The target is a DUF86 domain-containing protein from Archaea, or possibly one domain of it: MNRDYKLFIEDIKKSIEQIEKYVRDISEEGFKRDLKIQDAVIRRLEIIGEASKKIPKSVRNVNKHINWEALSRYRDFIVHSYFEASLNRIWKRAKEELPKLKDDFKNIKLL

The starting binder is a nanobody (VHH) of 123 residues: QVQLQESGGGLVQPGGSLRLSCAASGFPKKYWLDYWVRQAPEKGLEWVSTILYYSGSTYYKDSVKGRFTVSRDNAKNTLYLQMNSLKPEDAAQYYCAKVTRSDDDYPDYSDSRGQGTQVTVSS

This is the structural model for those sequences.
Amino acid sequence: MNRDYKLFIEDIKKSIEQIEKYVRDISEEGFKRDLKIQDAVIRRLEIIGEASKKIPKSVRNVNKHINWEALSRYRDFIVHSYFEASLNRIWKRAKEELPKLKDDFKNIKLL
Amino acid sequence: QVQLQESGGGLVQPGGSLRLSCAASGFPKKYWLDYWVRQAPEKGLEWVSTILYYSGSTYYKDSVKGRFTVSRDNAKNTLYLQMNSLKPEDAAQYYCAKVTRSDDDYPDYSDSRGQGTQVTVSS
Repeated sequence: MNRDYKLFIEDIKKSIEQIEKYVRDISEEGFKRDLKIQDAVIRRLEIIGEASKKIPKSVRNVNKHINWEALSRYRDFIVHSYFEASLNRIWKRAKEELPKLKDDFKNIKLL
Repeated sequence: QVQLQESGGGLVQPGGSLRLSCAASGFPKKYWLDYWVRQAPEKGLEWVSTILYYSGSTYYKDSVKGRFTVSRDNAKNTLYLQMNSLKPEDAAQYYCAKVTRSDDDYPDYSDSRGQGTQVTVSS
């Protein structure tokens, strides 16, 4: 089944929006108590990371305002920093990093 | 008191298979996840695979995706790593771990890790 790279961009945008919805009305303490929201946020971060790897280099080269290397590692909290696994890092990414990423994707240039 | 015991390591030829086991005792019923890490002489600790408690969702380091499968038998309180198509770069001491949470306090998570089991892949 073939996929257009624009579909991967939409997966990223949708995943950012979904994470925003998941965490909009909860506190950090509430997030840390809710295993279901935690798993949902982790899954959406993984989707962002995997989809970003499928964006062609030509598209990435005209959108250098996006840190593509950082996106490809968005699940790295669960990938290479595991002994220090901490809901604090996941929460910070959801509340602090994703709003900036949303703005970056608002201005994305397609080829 | 939390205890983890890895087993199932050994010597295997390239392309071979091994199944690692991790028996756990003393863990609370609720926890966040289980994971596998490995350590080779030329590298530090390297994450391999994770399975989440609530959803059962699995995650893999890119270099092992499609070759390794993490699973869990809750009745036996045992974590598994099925390793297929083994390569020389997979040779390492493998450790399992659990991240658990406090039930009654502000949730903070802690890791527990076993002693490891050696995987050797002959060249």

The site is mostly helical. One stretch of the target, from K32 to K53, mixes charged side chains with the nonpolar L35 and I42. Another, from R75 to I90, is rich in hydrophobic residues. The nanobody meets them with its three binding loops (CDR1, CDR2 and CDR3) and part of its framework. Numbering is sequential along each chain and follows no antibody scheme.

All structures and effects on binding described here are computed, not measured. Each trial edits the working design, the best so far, and is compared with it. Edits carry forward only where stated, and residues are the binder's unless assigned to the target.

Problem 1. How does the starting design respond to Y35H/R101Y, in CDR1 and CDR3?

Solution. It ranks worse. Originally, Y35 rests against target Y82 and F83, while R101 lies along target R33 and hydrogen-bonds to its backbone. The variant cannot be placed reliably, so the loss of these contacts is only a possible cause, and either edit could be responsible.

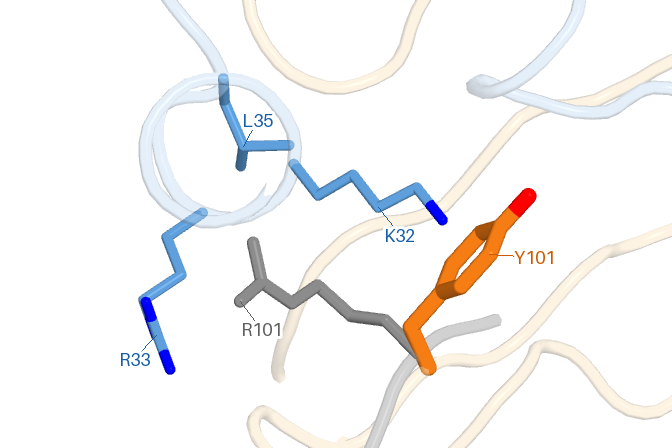
R101Y is shown with the variant laid onto the earlier pose, the old side chain gray, the new one orange, and target K32, R33 and L35 blue. Throughout, dashed lines are the polar contacts of just the one model drawn; the text follows the consensus of the predictions, so the two can differ.

Problem 2. What is the effect of Y59M/Y106H, in CDR2 and CDR3?

Solution. The pair is predicted to strengthen binding and enters the working design. Y59 contacts target I42, E46 and I78, whereas M59 keeps only E46. Y106 grazes target E29, and H106 has no lasting partner. Elsewhere, Y54 gains packing against target D39, and Y109 a hydrogen bond to target Q38. The benefit may come from these indirect adjustments, but neither edit can be credited alone.

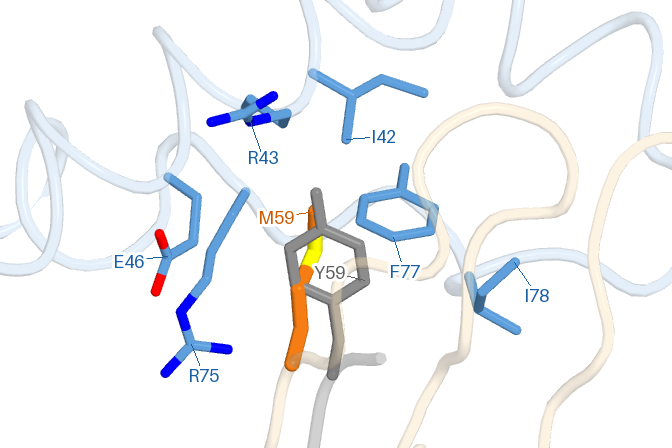
Y59M appears among target I42, R43, E46, R75, F77 and I78.

Problem 3. How does the CDR2 edit Y54H fare?

Solution. It brings a large predicted loss. Y54 lies against target K36 and D39, with a backbone hydrogen bond to the latter. The variant has no dependable pose, but the smaller, more polar histidine ring plausibly covers this helix less well.

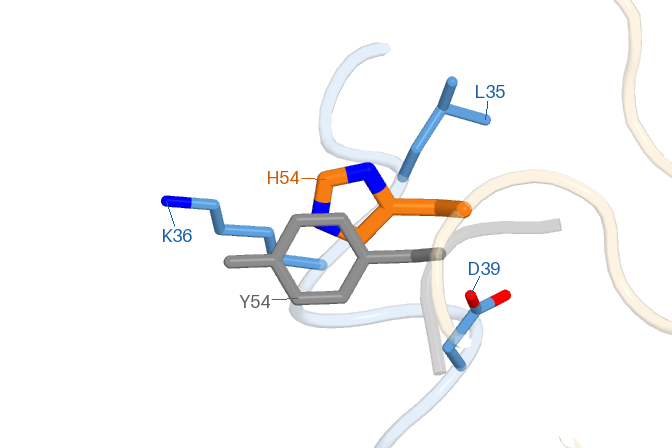
Y54H is drawn beside target L35, K36 and D39.

Problem 4. What follows from Y53I/Y109R, in CDR2 and CDR3?

Solution. The pair is computed to be unfavorable. Position 53 only skims the target with either side chain. Y109, however, hydrogen-bonds to target Q38 and the backbone of target K32, and packs against target F83 and L87. R109 holds no stable contact, and P107 loses target R33. Replacing a ring with a charge beside nonpolar residues is the likelier cause.

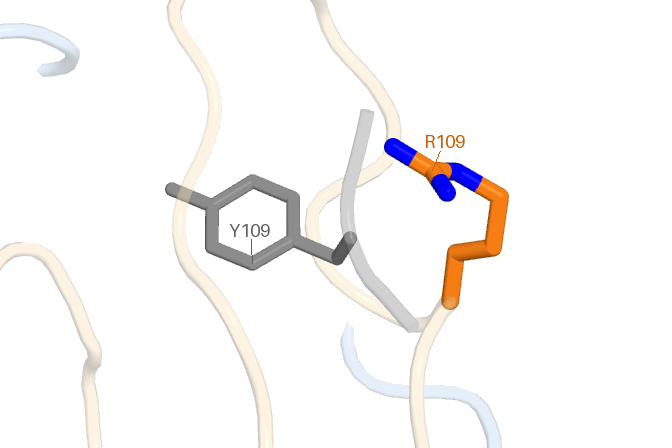
Y109R is shown with the old binder laid onto the new pose and no target residue near enough to draw.

Problem 5. What does Y53F do in CDR2?

Solution. It is predicted to be harmless, ranking about the same, and is not kept. Y53 brushes target L35 and D39, and F53 brushes only the latter. The hydroxyl appears to contribute little at this edge of the interface.

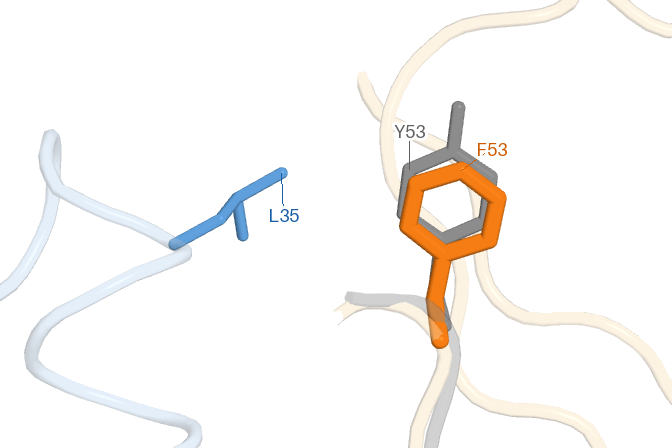
Y53F is seen with target L35.

Problem 6. How does W32L/D111V, in CDR1 and CDR3, compare with the working design?

Solution. It ranks far better and becomes the working design. W32 contacts target I42 and L87, while the smaller L32 settles among target L35, Q38 and I42. D111 hardly reaches target Y82 and F83, but V111 packs against that phenylalanine. L52 also gains target R43, and Y54 gains target L35. A closer fit at 32 and a nonpolar partner for an aromatic ring may both help, though their shares are unknown.

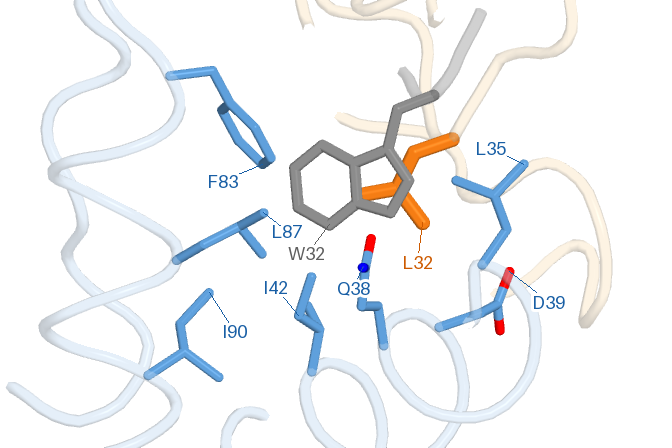
W32L is shown amid target L35, Q38, D39, I42, F83, L87 and I90.

Problem 7. What happens with S55R, in CDR2?

Solution. It is predicted to weaken binding greatly. S55 hydrogen-bonds to target D39 through both backbone and side chain. Arginine might seem a natural partner for aspartate, but R55 loses both bonds and ends up near the positive target R43. The position seems to suit a short hydrogen-bonding group.

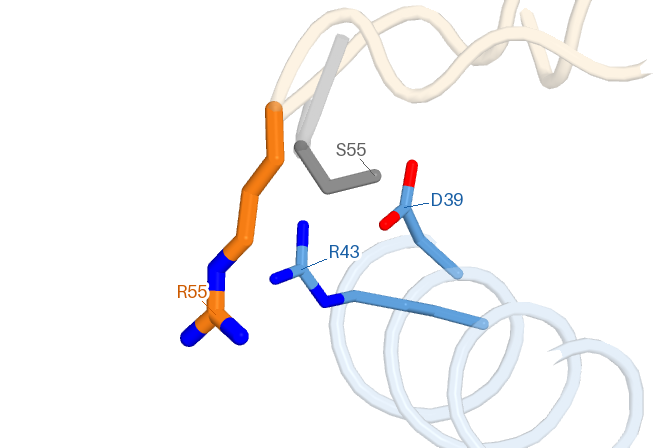
S55R is drawn with target D39 and R43.

Problem 8. How does the CDR3 charge reversal R101D fare?

Solution. It ranks far worse. R101 hydrogen-bonds to the backbone of target R33 and leans on target L35, whereas D101 finds no steady partner. The binder shifts, bringing L33 and V37 onto target Y82 and F83 respectively, and Y109 loses its bond to target K32. Aspartate is probably too short, and its side chain cannot donate a hydrogen bond to a backbone carbonyl.

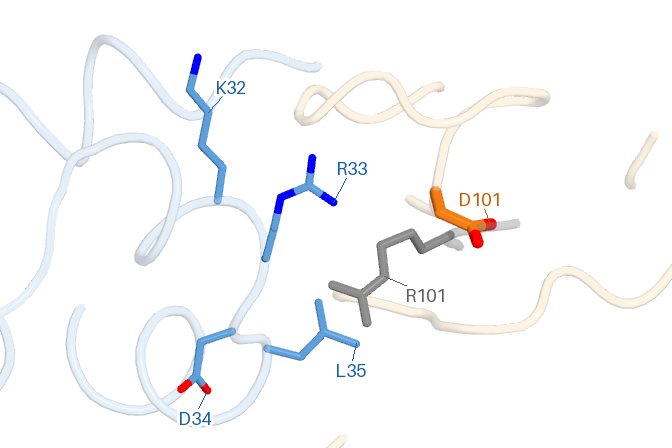
R101D appears alongside target K32, R33, D34 and L35.

Problem 9. What is the result of Y54K/P107E, in CDR2 and CDR3?

Solution. The result is a large predicted loss. In the working design, Y54 covers target L35, K36 and D39, and P107 sits against target R33. No reliable pose emerges for the variant. Flexible, charged side chains may substitute poorly for these rings, but the two effects cannot be separated.

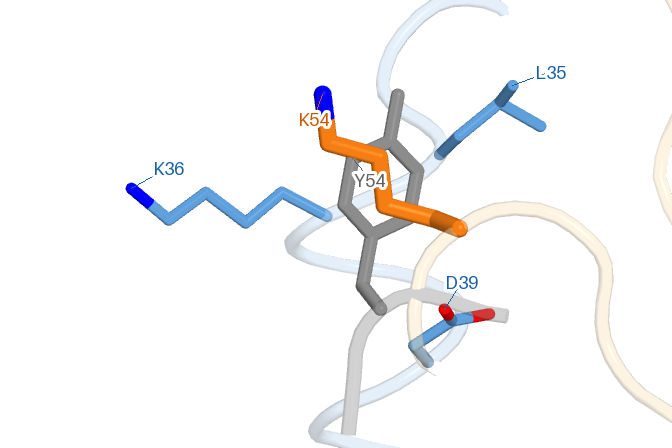
Y54K is shown near target L35, K36 and D39.

Problem 10. Where does Y31F/L52W, in CDR1 and CDR2, rank?

Solution. It ranks far worse. Y31 only grazes target L35, while L52 nestles against target D39, I42 and R43. Crowding by the much larger tryptophan is a reasonable guess, although the variant's placement is too uncertain to confirm it.

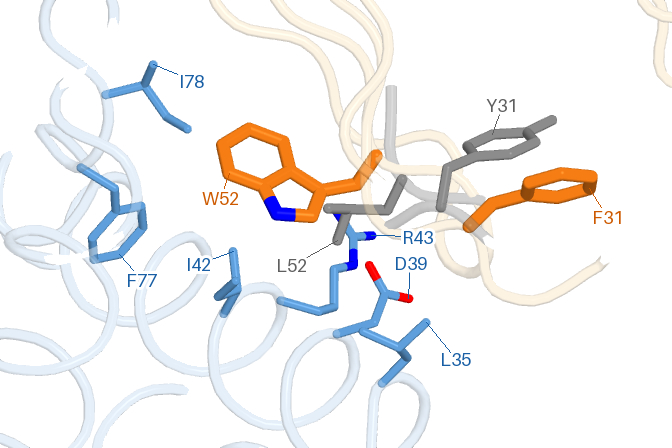
L52W and Y31F are drawn with target L35, D39, I42, R43, F77 and I78.

Problem 11. What comes of K30V/Y54A, in CDR1 and CDR2?

Solution. The pair is computed to be strongly unfavorable. V30 packs against target L35, which K30 scarcely reaches. A54 keeps target L35 and D39 but loses target K36 and the backbone hydrogen bond. L52 and S57 also lose target R43, and R101 loses target L35. This suggests that the tyrosine ring helps seat CDR2, though K30V may contribute.

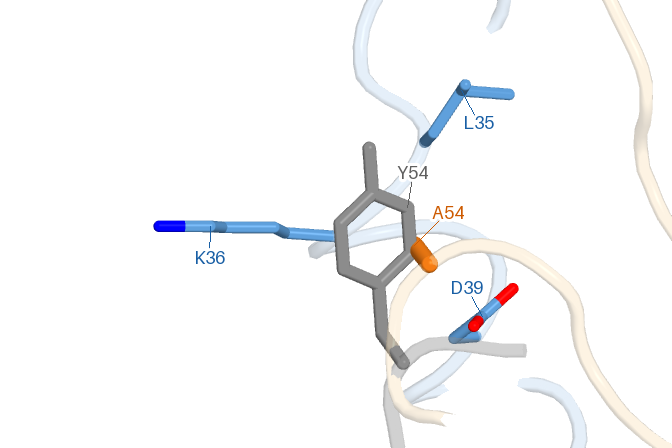
Y54A is seen beside target L35, K36 and D39.

Problem 12. How does the design respond to L32D/D108Y, in CDR1 and CDR3?

Solution. Binding is predicted to weaken sharply. L32 contacts target L35, Q38 and I42, whereas D108 has no regular partner. The variant has no trustworthy pose, but the cost of burying a carboxylate beside nonpolar side chains makes L32D the main suspect.

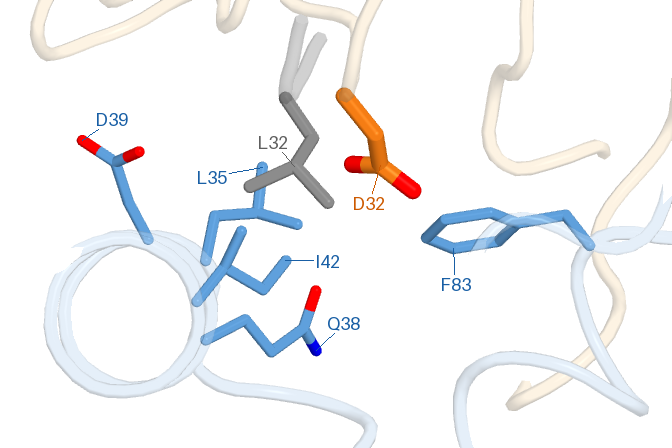
L32D appears among target L35, Q38, D39, I42 and F83.

Problem 13. What is the effect of M59R/Y109W, in CDR2 and CDR3?

Solution. The pair is computed to be roughly neutral and is not carried forward. Compared with M59, R59 keeps target E46, loses target I42 and forms a salt bridge with target E50, but sits near the like-charged target R75. W109 keeps the tyrosine's contacts with target Q38 and L87, and trades target K32 and L35 for target I42, I78, A85 and I90. The edits may each matter little, or they may cancel.

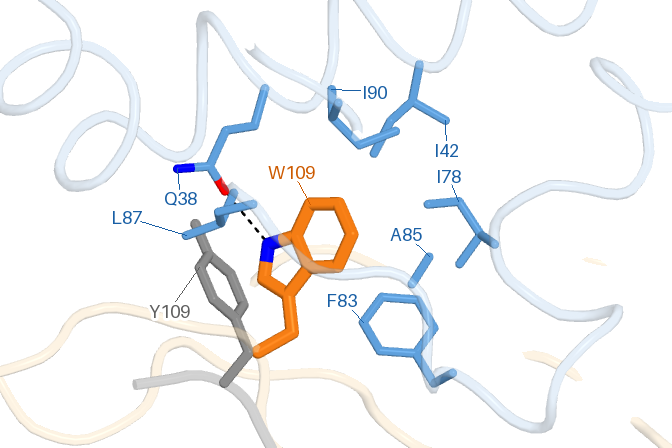
Y109W is shown with the old binder laid onto the new pose, among target Q38, I42, I78, F83, A85, L87 and I90.

Problem 14. How does L32Y fare in CDR1?

Solution. It is predicted to be very harmful. Y32 touches target L35, Q38 and I42 just as leucine does, so its own contacts do not explain the result. However, L52 and S57 lose target R43, and R101 loses target L35. The bulkier ring may keep neighboring loops from seating closely.

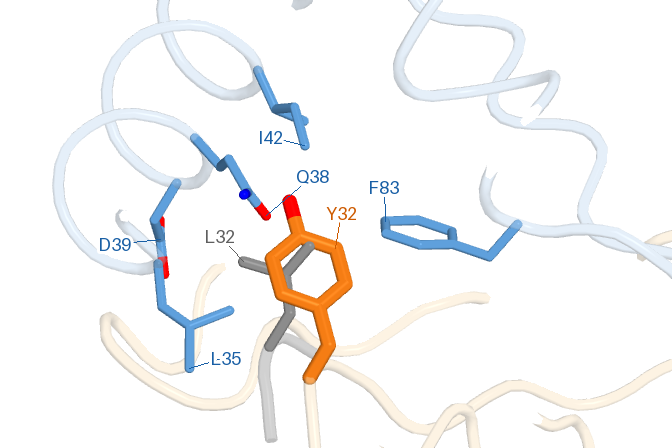
L32Y is drawn amid target L35, Q38, D39, I42 and F83.

Problem 15. What follows from Y54S/D105E, in CDR2 and CDR3?

Solution. The variant ranks far worse. Beforehand, Y54 spans target L35, K36 and D39, and D105 makes a backbone hydrogen bond with target R33. The new contacts cannot be modelled with confidence. D105E is conservative, and every variant lacking Y54 fares badly, so the missing tyrosine is the more probable cause.

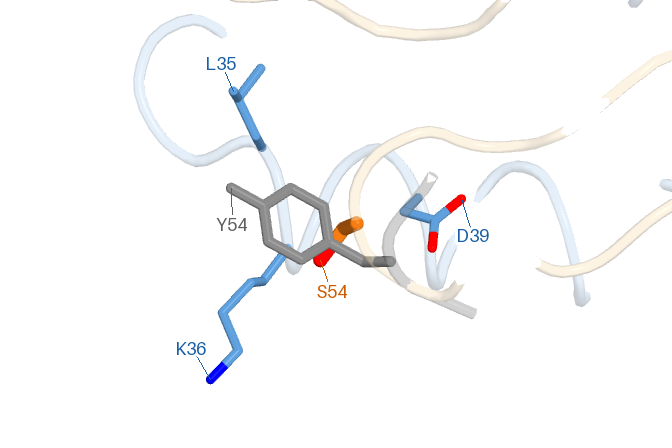
Y54S appears next to target L35, K36 and D39.

Problem 16. What does Y31K/Y109D do, in CDR1 and CDR3?

Solution. It produces a large predicted loss. Position 31 still just brushes target L35. D109 touches only target A85, giving up hydrogen bonds to target K32 and Q38 and packing against target L35 and L87. The binder moves, and L52 and S57 lose target R43. As with arginine, a charge at 109 seems ill suited to this largely nonpolar patch.

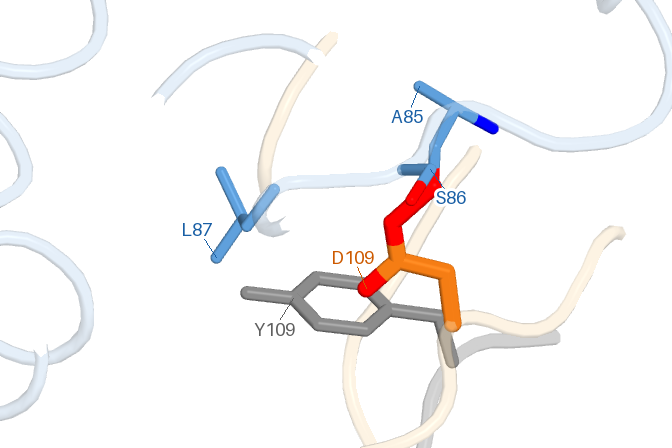
Y109D is shown with the old binder laid onto the new pose, beside target A85, S86 and L87.

Problem 17. How does the CDR3 edit Y109W fare on its own?

Solution. It is predicted to be helpful and joins the working design. W109 gives up target L35 and the bond to the backbone of target K32. It retains target L87 and the hydrogen bond to target Q38, and adds target I42, A85 and I90. The larger indole apparently fills this hydrophobic patch better while still offering a hydrogen-bond donor. By inference, M59R offsets this gain in trial 13.

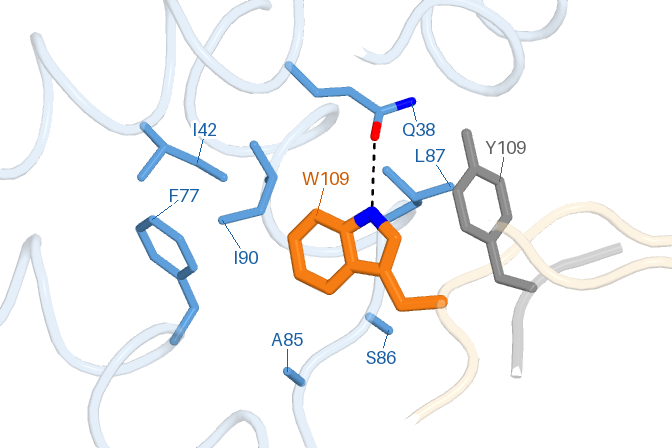
Y109W is seen among target Q38, I42, F77, A85, S86, L87 and I90.

Problem 18. Where does L32H/T50I, in CDR1 and CDR2, rank?

Solution. It ranks far worse. L32 at this point contacts target Q38, D39 and I42, while H32 reaches only target L35. T50 skims target I78, whereas I50 rests on target Y82. L33, Y35 and V37 add contacts with target Y82 or F83, and M59 loses target I78. The added packing may fail to make up for the leucine, though neither edit is tested alone.

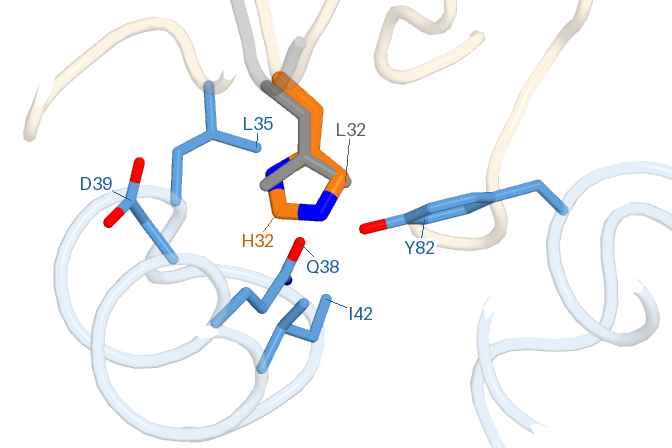
L32H is drawn with target L35, Q38, D39, I42 and Y82.

Problem 19. What happens with L52D, in CDR2?

Solution. It is computed to be highly unfavorable. L52 fits against target D39, I42 and R43, and the variant yields no dependable pose. Aspartate could in principle pair with the arginine, but lost nonpolar packing and repulsion from target D39 probably outweigh that attraction.

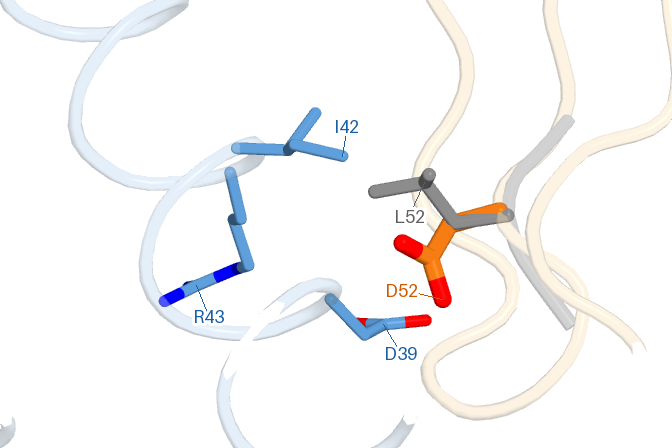
L52D is shown with the variant laid onto the earlier pose, near target D39, I42 and R43.

The best design overall comes from trial 17 and carries W32L/Y59M/Y106H/Y109W/D111V. It ranks far better than the start, and its interface is modelled with confidence.

Its sequence is: QVQLQESGGGLVQPGGSLRLSCAASGFPKKYLLDYWVRQAPEKGLEWVSTILYYSGSTMYKDSVKGRFTVSRDNAKNTLYLQMNSLKPEDAAQYYCAKVTRSDDDHPDWSVSRGQGTQVTVSS

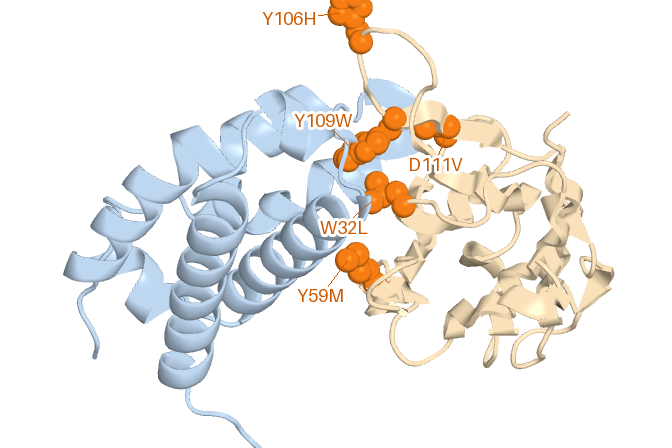
The whole final complex shows the target in pale blue and the binder in pale orange, with side chains that differ from the start as orange spheres.

Against this target, the predictions favor closely fitted, uncharged side chains around target L35, Q38, D39 and I42. Leucine does best at binder positions 32 and 52, tyrosine at 54, and a small hydrogen-bonding serine at 55. At 109 they favor tryptophan, which bonds to target Q38 while covering target I42, A85, L87 and I90. At 101 they favor arginine, which reaches the backbone of target R33. M59, H106 and V111 belong to favorable pairs, but their individual value is uncertain.

The rest of the modelled interface draws heavily on the framework. L45, W47 and R113, along with Y35 of CDR1, cover target I78, V79, Y82 and F83. D62 forms salt bridges with target K53 and R75, and K65 with target E50. None of these positions is tested alone, so their preferences remain open.

The predictions disfavor tyrosine at 32, histidine at 54, aspartate at 52 or 101, and arginine at 55. Paired edits also argue, less directly, against polar residues at 32, extra bulk at 52, small or charged residues at 54, and either charge at 109. Although the site carries many charges, the predictions favor meeting its center with fitted packing and well-placed hydrogen bonds over adding opposite charges there.